# Side-chain changes in a minibinder against a Pseudoalteromonas solute-binding protein

The chemical problem at this site was to cover several kinds of surface with one small fold: a greasy helix, a stretch of strands with exposed backbone groups, and a patch mixing nonpolar and positively charged side chains. The target was a solute-binding protein family 3/N-terminal domain-containing protein from Pseudoalteromonas, and the binder was a three-helix design of 71 residues. All structures and binding effects described here were computed, not measured.

Target sequence: MKRLYYLALAWLSLLFINIPQAYSQNVPLTPITLSTTNDPRTPLYQQATQVLNVALAELGYELTVVTLPNKRSLSWANLGKVDGELFRVSDLDLASRPNLEQVEQAIAVVDQSVVGKDHIVVDGWPSMKDYTIAYERGTAFLDKNQARFKGVILVNDFHQAIELISMGRADITITSRATAARLLSVSPIMFADVKIHTPPLVEIKLHTYINKQLHPNLAKRLSHLLFKMKQNGRFEQLSQIE

Starting binder: METEEEKKKKEIDKLVLELAEEYFKTLPSLEDMTDEEKEAFVEILRKLRRYLGDEGYSEVEQKVYSKFSLN

The predicted pose of the binder on its target:
């Protein structure tokens, strides 16, 4: 088993000696690796990496992302086995992770917005007790919060949830504002009295965290650049998923 | 129409991906990896990313996610 590992590693190394030299000549970017727990196919991952690829390249870094399970992602970042964590919540406990520094400008915002007819009132979680929700089965966030609603109907997709709302069999569904806007825009006109209510039920900012022993001042430099990109529209443009 | 050079590159990229997958199969769990194994793993990912580019590296990301998602 160890012999196969070393043979594969040696072969890969020899291949890269010959190829990377021809490819990377005159490319002065410093490698940087960020860990995450997210599936690379998720919109959140894609949004963050599209922005960070550009932002970090402008700061002289070439980004590679690696997906690691749960606590390994954060522990490797704090230990310097990778250079940081792609994104975590604003209130991440940094006392237990003293080498991590937050990029103050958020890289992503996760929202959960209530979708329903005009009469629906959204006033935080307490207002949900009056409503029957219809949502796609397997939605972990909502599965964890089922007890907050008057009733729960599991459906196969967003369209079925909207049909139940139109029929008066459910009051609401919940998804991100962007997802709801996209799906409602392509839905039959008979759902025209269904809207996305504001404010979002939940809004959570996510931040990149950088190992400050490996990269002093990078978190501050990246935050400043992200702020400028938000002001000039580049951040929003790069955040769109195709 | 693909050139001979483009066909040859596609064949090499396939071989690189196959070798990477064999390497990932030989890795122990993240808990059992030595510090040297962790450093080599990260370096190999950086080289794969540089060689394959963003589009080609997406397959590497999926293989790594699949390898470790149950741990």
């Amino acid at each position: 088993m160890k012999r196969l590992y070393y043979l594969a590693l040696a072969w890969l190394s020899l291949l890269f000696i010959n190829i990377p030299q021809a490819y990377s000549q005159n490319v002065p970017l410093t490698p940087i690796t960020l860990s995450t727990t997210n599936d690379p196919r998720t919109p959140l991952y894609q949004q963050a990496t599209q922005v960070l690829n550009v932002a970090l390249a402008e700061l002289g870094y070439e980004l590679t992302v690696v997906t690691l399970p749960n606590k390994r992602s954060l522990s490797w970042a704090n230990l310097g086995k990778v250079d940081g964590e792609l994104f975590r919540v604003s209130d991440l406990d940094l006392a237990s992770r003293p080498n991590l520094e937050q990029v103050e400008q958020a890289i992503a915002v996760v929202d959960q917005s209530v979708v329903g007819k005009d009469h629906i009132v959204v006033d935080g979680w307490p207002s949900m007790k009056d409503y029957t929700i219809a949502y796609e089965r397997g939605t972990a966030f909502l599965d964890k919060n089922q007890a907050r609603f008057k009733g729960v109907i599991l459906v196969n997709d967003f369209h079925q949830a909207i049909e139940l709302i139109s029929m008066g069999r459910a009051d609401i569904t919940i998804t991100s504002r962007a997802t709801a806007a996209r799906l409602l825009s392509v839905s039959p006109i008979m759902f025209a009295d269904v809207k996305i209510h504001t404010p979002p039920l939940v809004e959570i900012k996510l931040h990149t965290y950088i190992n400050k022993q490996l990269h002093p001042n990078l978190a501050k430099r990246l935050s400043h650049l992200l702020f400028k990109m938000k002001q000039n529209g580049r951040f929003e443009q790069l955040s769109q998923i195709e | 129409m693909e050139t001979e050079e483009e066909k040859k590159k596609k064949e090499i990229d396939k071989l690189v991906l196959e070798l990477a997958e064999e390497y990932f199969k030989t890795l122990p769990s993240l808990e059992d990896m030595t510090d040297e194994e962790k450093e080599a793993f990260v370096e190999i990912l950086r080289k794969l990313r540089r060689y394959l580019g963003d589009e080609g590296y997406s397959e590497v990301e999926q293989k790594v996610y699949s390898k470790f998602s149950l741990n």

Each mutant was made from the running best, initially the starting binder, and compared with it. Mutations were carried forward only when the mutant came out ahead.

## V42F

V42F was predicted to be strongly deleterious. Val42, on the binder's second helix, had rested against Thr33 in a target strand, whereas the mutant could not be placed on the target with confidence. A helix lying against a sheet leaves little headroom, so the phenyl ring was probably too large.

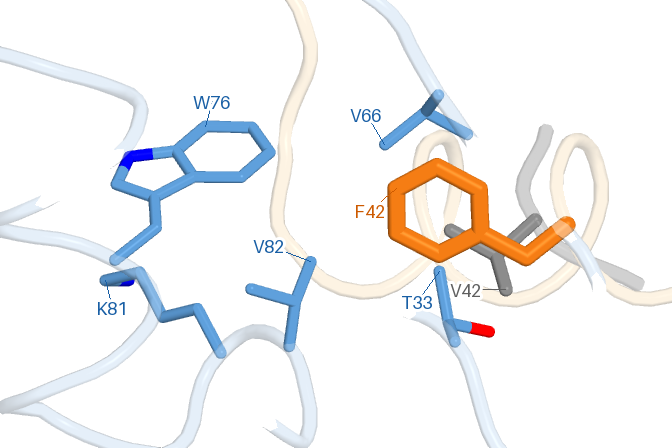
V42F near target Thr33, Val66 and Trp76, with the old side chain gray, the new one orange and target residues blue. Throughout, dashed lines are the polar contacts of just the one model drawn; the text counts only contacts that most of the models share.

## L30H, E37N and D54T

Together, L30H, E37N and D54T came out far behind in the prediction, with no reliable binding mode. The binder's loop residue Leu30 had nestled among target Leu68, Pro69, Arg72 and Trp76, while binder Glu37 and Asp54 only grazed target Tyr5 and Asn53, respectively. Putting a polar ring in place of the well-packed leucine seemed the likeliest cause, although the three changes were not separated.

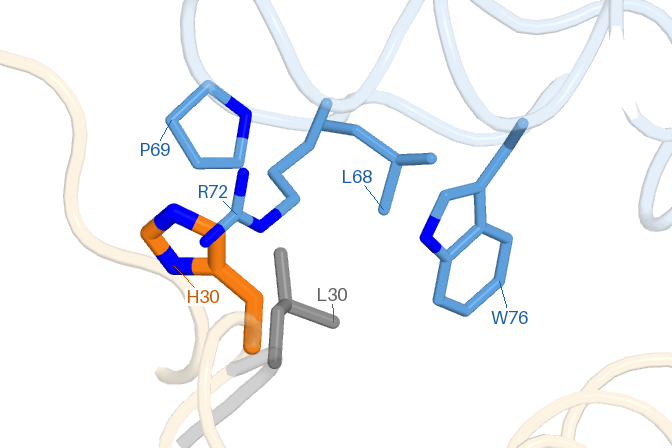
L30H overlaid on the earlier pose, beside target Leu68, Pro69, Arg72 and Trp76.

## R46N

The prediction put R46N far behind. From the second helix, binder Arg46 had lain against target Pro31, hydrogen-bonded to Thr33 and formed a salt bridge with Asp83. The mutant gave no trustworthy complex. Asparagine is short and neutral, and presumably could not span that set of partners.

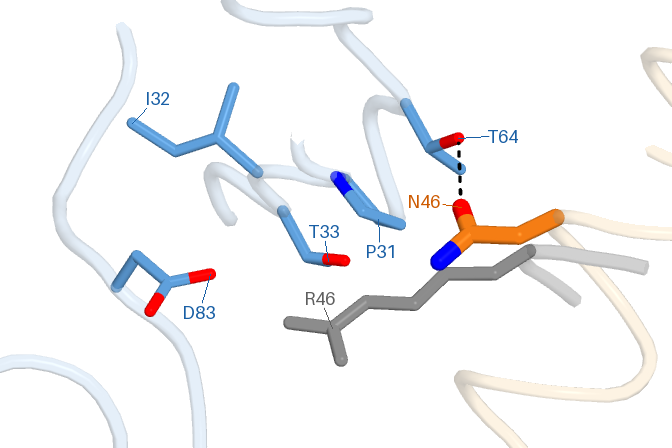
R46N with target Pro31, Thr33, Thr64 and Asp83.

## T26I, Y51F and D54L

The combination of T26I, Y51F and D54L was predicted to be highly deleterious, and its position on the target was uncertain. Binder Thr26 had touched Leu4 and Tyr5 at one end of the target's greasy helix, and binder Tyr51 had met Phe16, Ile19 and Tyr23 around the other. Binder Asp54 was peripheral. All three mutations removed polar groups, so simply adding hydrophobicity did not help, but the contacts did not explain so large a loss.

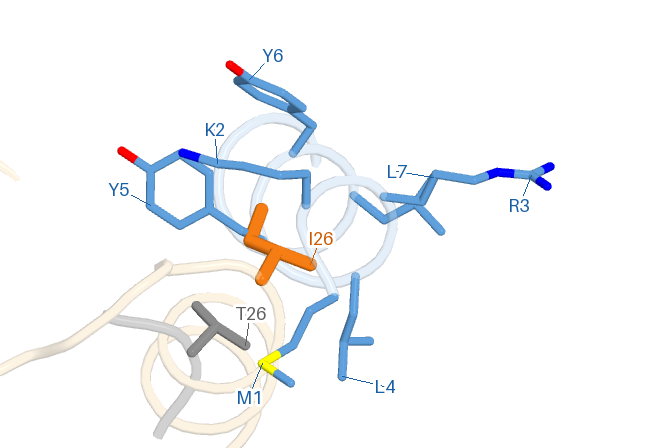
T26I superposed on the earlier pose, near target Leu4 and Tyr5.

## V42L, E61R and Y65I

With V42L, E61R and Y65I, the design fell far behind in the prediction and found no convincing placement. On the third helix, binder Glu61 had contacted target Pro40 and hydrogen-bonded to Tyr45, while binder Tyr65 covered target Asp39, Pro40 and Thr67. Reversing the charge, removing the ring or crowding target Thr33 with a larger residue at binder position 42 could each have contributed.

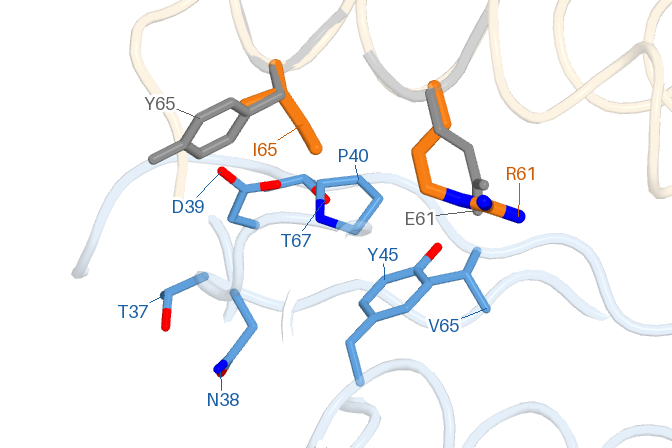
Y65I and E61R overlaid on the earlier pose, with target Asp39, Pro40, Tyr45 and Thr67.

## L19A, Y51A and D54P

The combination of L19A, Y51A and D54P was predicted to be strongly beneficial and became the running best. Binder Leu19 had pressed against target Ala8, Trp11 and Leu12, whereas alanine only brushed Leu12 and Leu15. Binder Ala51 retained just target Phe16, and binder Pro54 made no persistent contact. Elsewhere, binder Ile12 picked up target Ile19, and binder Val16 lost target Phe16.

The mutated positions therefore touched the target less than before. Smaller side chains may have let the target helix settle more comfortably, and proline may have stabilized the start of the binder's third helix. No single mutation could be credited.

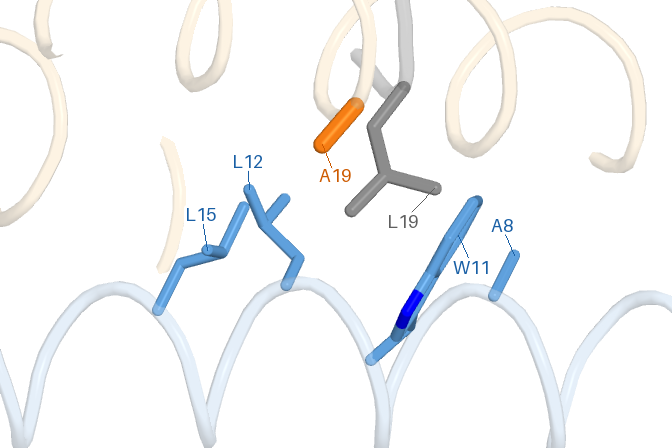
L19A facing target Ala8, Trp11, Leu12 and Leu15.

## L52F, Y57L and S69I

Adding L52F, Y57L and S69I left the design far behind the new running best in the prediction, without a dependable complex. Binder Tyr57 had lain on target Thr64 and hydrogen-bonded to the backbone of Val65, a bond that a leucine side chain cannot make. Binder Leu52 had no lasting target contact, and binder Ser69 only skimmed target Thr67 to Pro69. Losing the tyrosine was a plausible cause, as was disturbing the binder's own packing with phenylalanine.

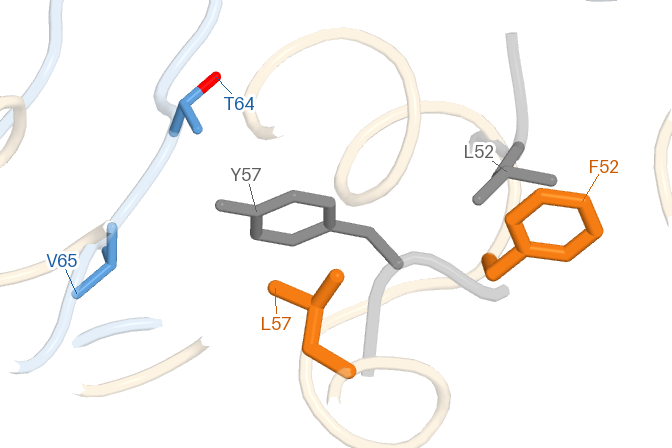
Y57L and L52F superposed on the earlier pose, with target Thr64 and Val65.

## V64S

V64S came out behind in the prediction. Binder Val64 had lightly touched target Val66 and Thr67, and serine grazed only the latter. Binder Arg49 gained a hydrogen bond to target Asn53 and binder Tyr65 reached target Asn38, but binder Leu30 and Phe41 lost target Arg72 and Trp76, respectively. Such scattered changes suggested that the valine helped hold the binder's helices in position.

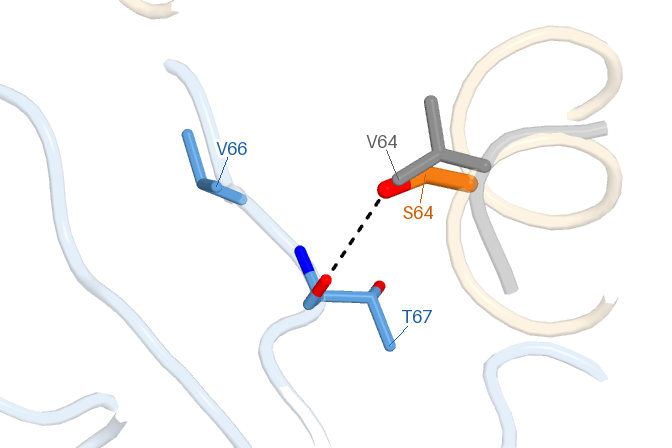
V64S beside target Val66 and Thr67.

## L30R

On its own, L30R was predicted to be severely deleterious. The leucine's contacts with target Leu68, Pro69, Arg72 and Trp76 gave way to a complex that could not be modelled confidently. Arginine probably spoiled a compact nonpolar fit while also bringing positive charge close to target Arg72.

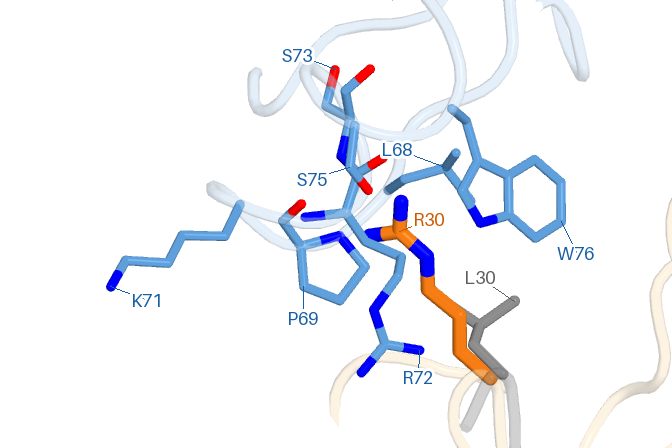
L30R overlaid on the earlier pose, among target Leu68, Pro69, Arg72 and Trp76.

## K38L

K38L came out ahead in the prediction and joined L19A, Y51A and D54P in the running best. On the second helix, binder Lys38 had touched only target Trp76, but leucine also reached Leu68, Pro69 and Arg72. It probably suited this patch by covering nonpolar surface without adding to the local positive charge.

Binder Leu30 ceded target Arg72 and Trp76, and binder Phe41 lost target Val66. Along the first helix, binder Val16, Ala20 and Tyr23 gained target Phe16, Leu12 and Ala8, respectively.

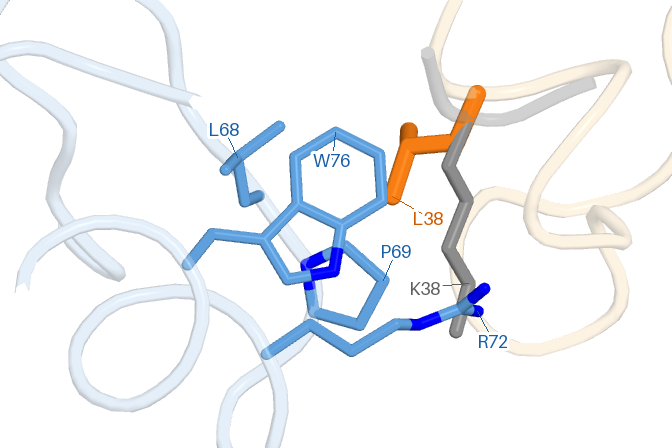
K38L with the old binder laid onto the new pose, beside target Leu68, Pro69, Arg72 and Trp76.

## L30S

The predicted effect of L30S was deleterious. Binder Leu30 had by now spanned target Thr67, Leu68 and Pro69, and serine kept only Pro69. Binder Ala19 and Ala20 also slipped off target Leu12, and binder Thr26 off target Tyr5. Even with Leu38 on the same patch, the binder's loop apparently still needed nonpolar bulk.

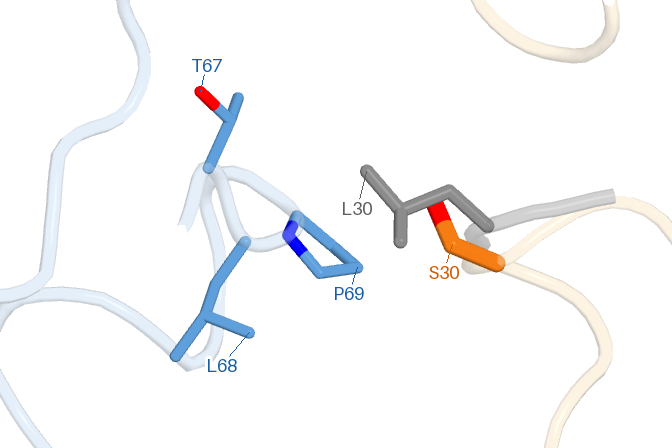
L30S next to target Thr67, Leu68 and Pro69.

## A19L, T26N and L38K

The mutant carrying A19L, T26N and L38K, two of them reversions, came out behind in the prediction. The binder shifted: its position 19 lost target Trp11 and Leu12, and its position 26 lost target Leu4 and Tyr5. Binder Lys38 touched target Trp76 and Lys81 but gave up the rest of the leucine's patch, while binder Leu30 regained target Arg72 and Trp76. This agreed with the earlier preference for leucine at position 38, though the other mutations may have contributed.

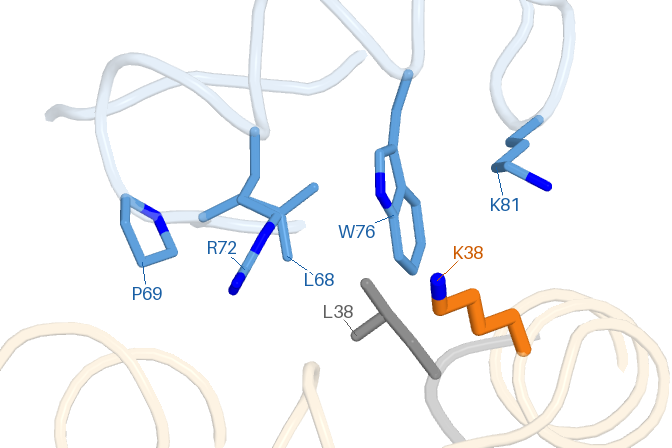
L38K with target Leu68, Pro69, Arg72, Trp76 and Lys81.

## L27W, Y57F and Q62E

L27W, Y57F and Q62E were jointly predicted to be deleterious. Binder Leu27 had rested on target Tyr5, whereas tryptophan merely brushed Leu9. Binder Phe57 stayed on target Thr64 but lacked the hydroxyl that had bonded to the Val65 backbone. Binder Glu62 lost the glutamine's contact with target Arg41, despite its complementary charge. Any of these losses could have mattered.

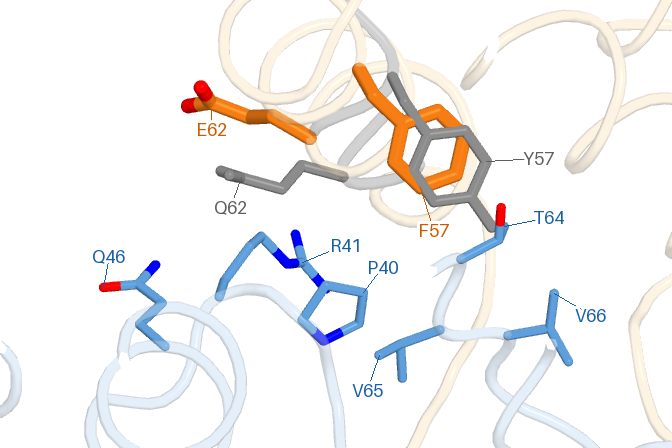
Y57F and Q62E with target Arg41, Thr64 and Val65.

## A19W, A20V and T26M

The prediction placed A19W, A20V and T26M behind the running best. Binder Trp19 contacted target Ala8 and Leu12 instead of Trp11 and Leu12, binder Val20 lost target Leu12, and binder Met26 kept target Leu4 but not Tyr5. Binder Tyr23 also lost target Leu9 and Leu12. Added bulk may have pushed the helices out of register, outweighing a new salt bridge between binder Glu36 and target Lys2.

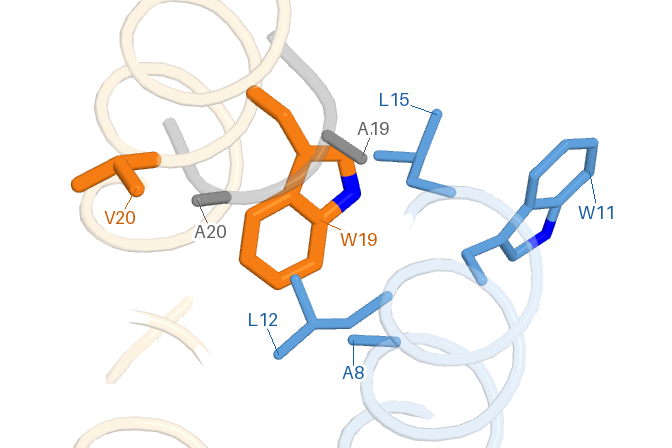
A19W and A20V facing target Ala8, Trp11, Leu12 and Leu15.

## L30H, L38W and R46H

Combining L30H, L38W and R46H was predicted to be strongly deleterious. Binder His30 retained only target Pro69, while binder Trp38 lost that proline but kept Leu68, Arg72 and Trp76. Binder His46 preserved the hydrogen bond to target Thr33, added one to Thr64 and touched Pro31 and Ile32. These additions may have failed to offset poorer nonpolar packing, which included the separation of binder Ala19 and Ala20 from target Leu12.

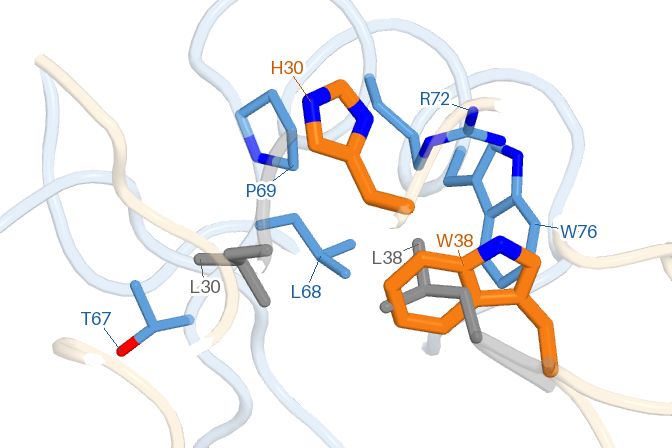
L38W and L30H with target Thr67, Leu68, Pro69, Arg72 and Trp76.

## The design with L19A, K38L, Y51A and D54P

The best design overall carried L19A, K38L, Y51A and D54P. It came out far ahead of the start in the prediction, with a confidently modelled interface.

Final binder: METEEEKKKKEIDKLVLEAAEEYFKTLPSLEDMTDEELEAFVEILRKLRRALGPEGYSEVEQKVYSKFSLN

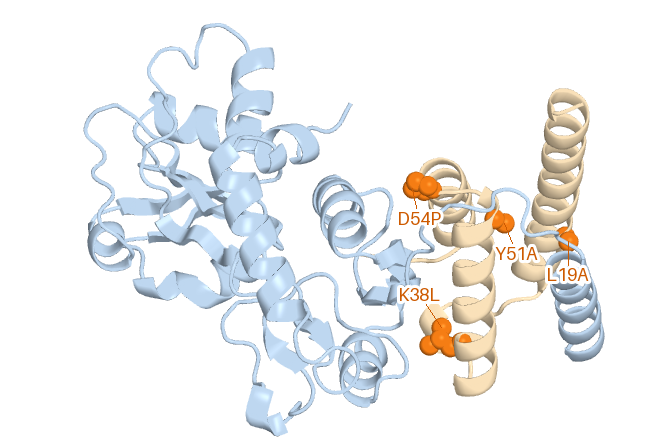
The whole final complex, with the target pale blue, the binder pale orange and side chains that differ from the start as orange spheres.

Around target Leu68, Pro69 and Trp76, the predictions favored leucine at binder positions 30 and 38, each supported by single mutations. Against the target's greasy helix, they favored binder Tyr23, Thr26, Ile44 and Leu48 accompanied by alanines at 19 and 51. Those alanines and Pro54 were introduced only as a group, and Tyr23, Ile44 and Leu48 were never varied.

Along the target strands, the favored binder kept compact valines at 42 and 64, Arg46 bonded to target Thr33, and the Tyr57 hydroxyl bonded to target backbone. Its Arg49 and Arg50 paired with target Glu62, while its Glu61 and Tyr65 flanked target Pro40.

The predictions argued against arginine or serine at binder position 30, lysine at 38, phenylalanine at 42, asparagine at 46 and serine at 64. More tentatively, since the evidence came from combined mutations, they disfavored extra bulk at 19 and 20 and the replacement of Thr26 or Tyr57.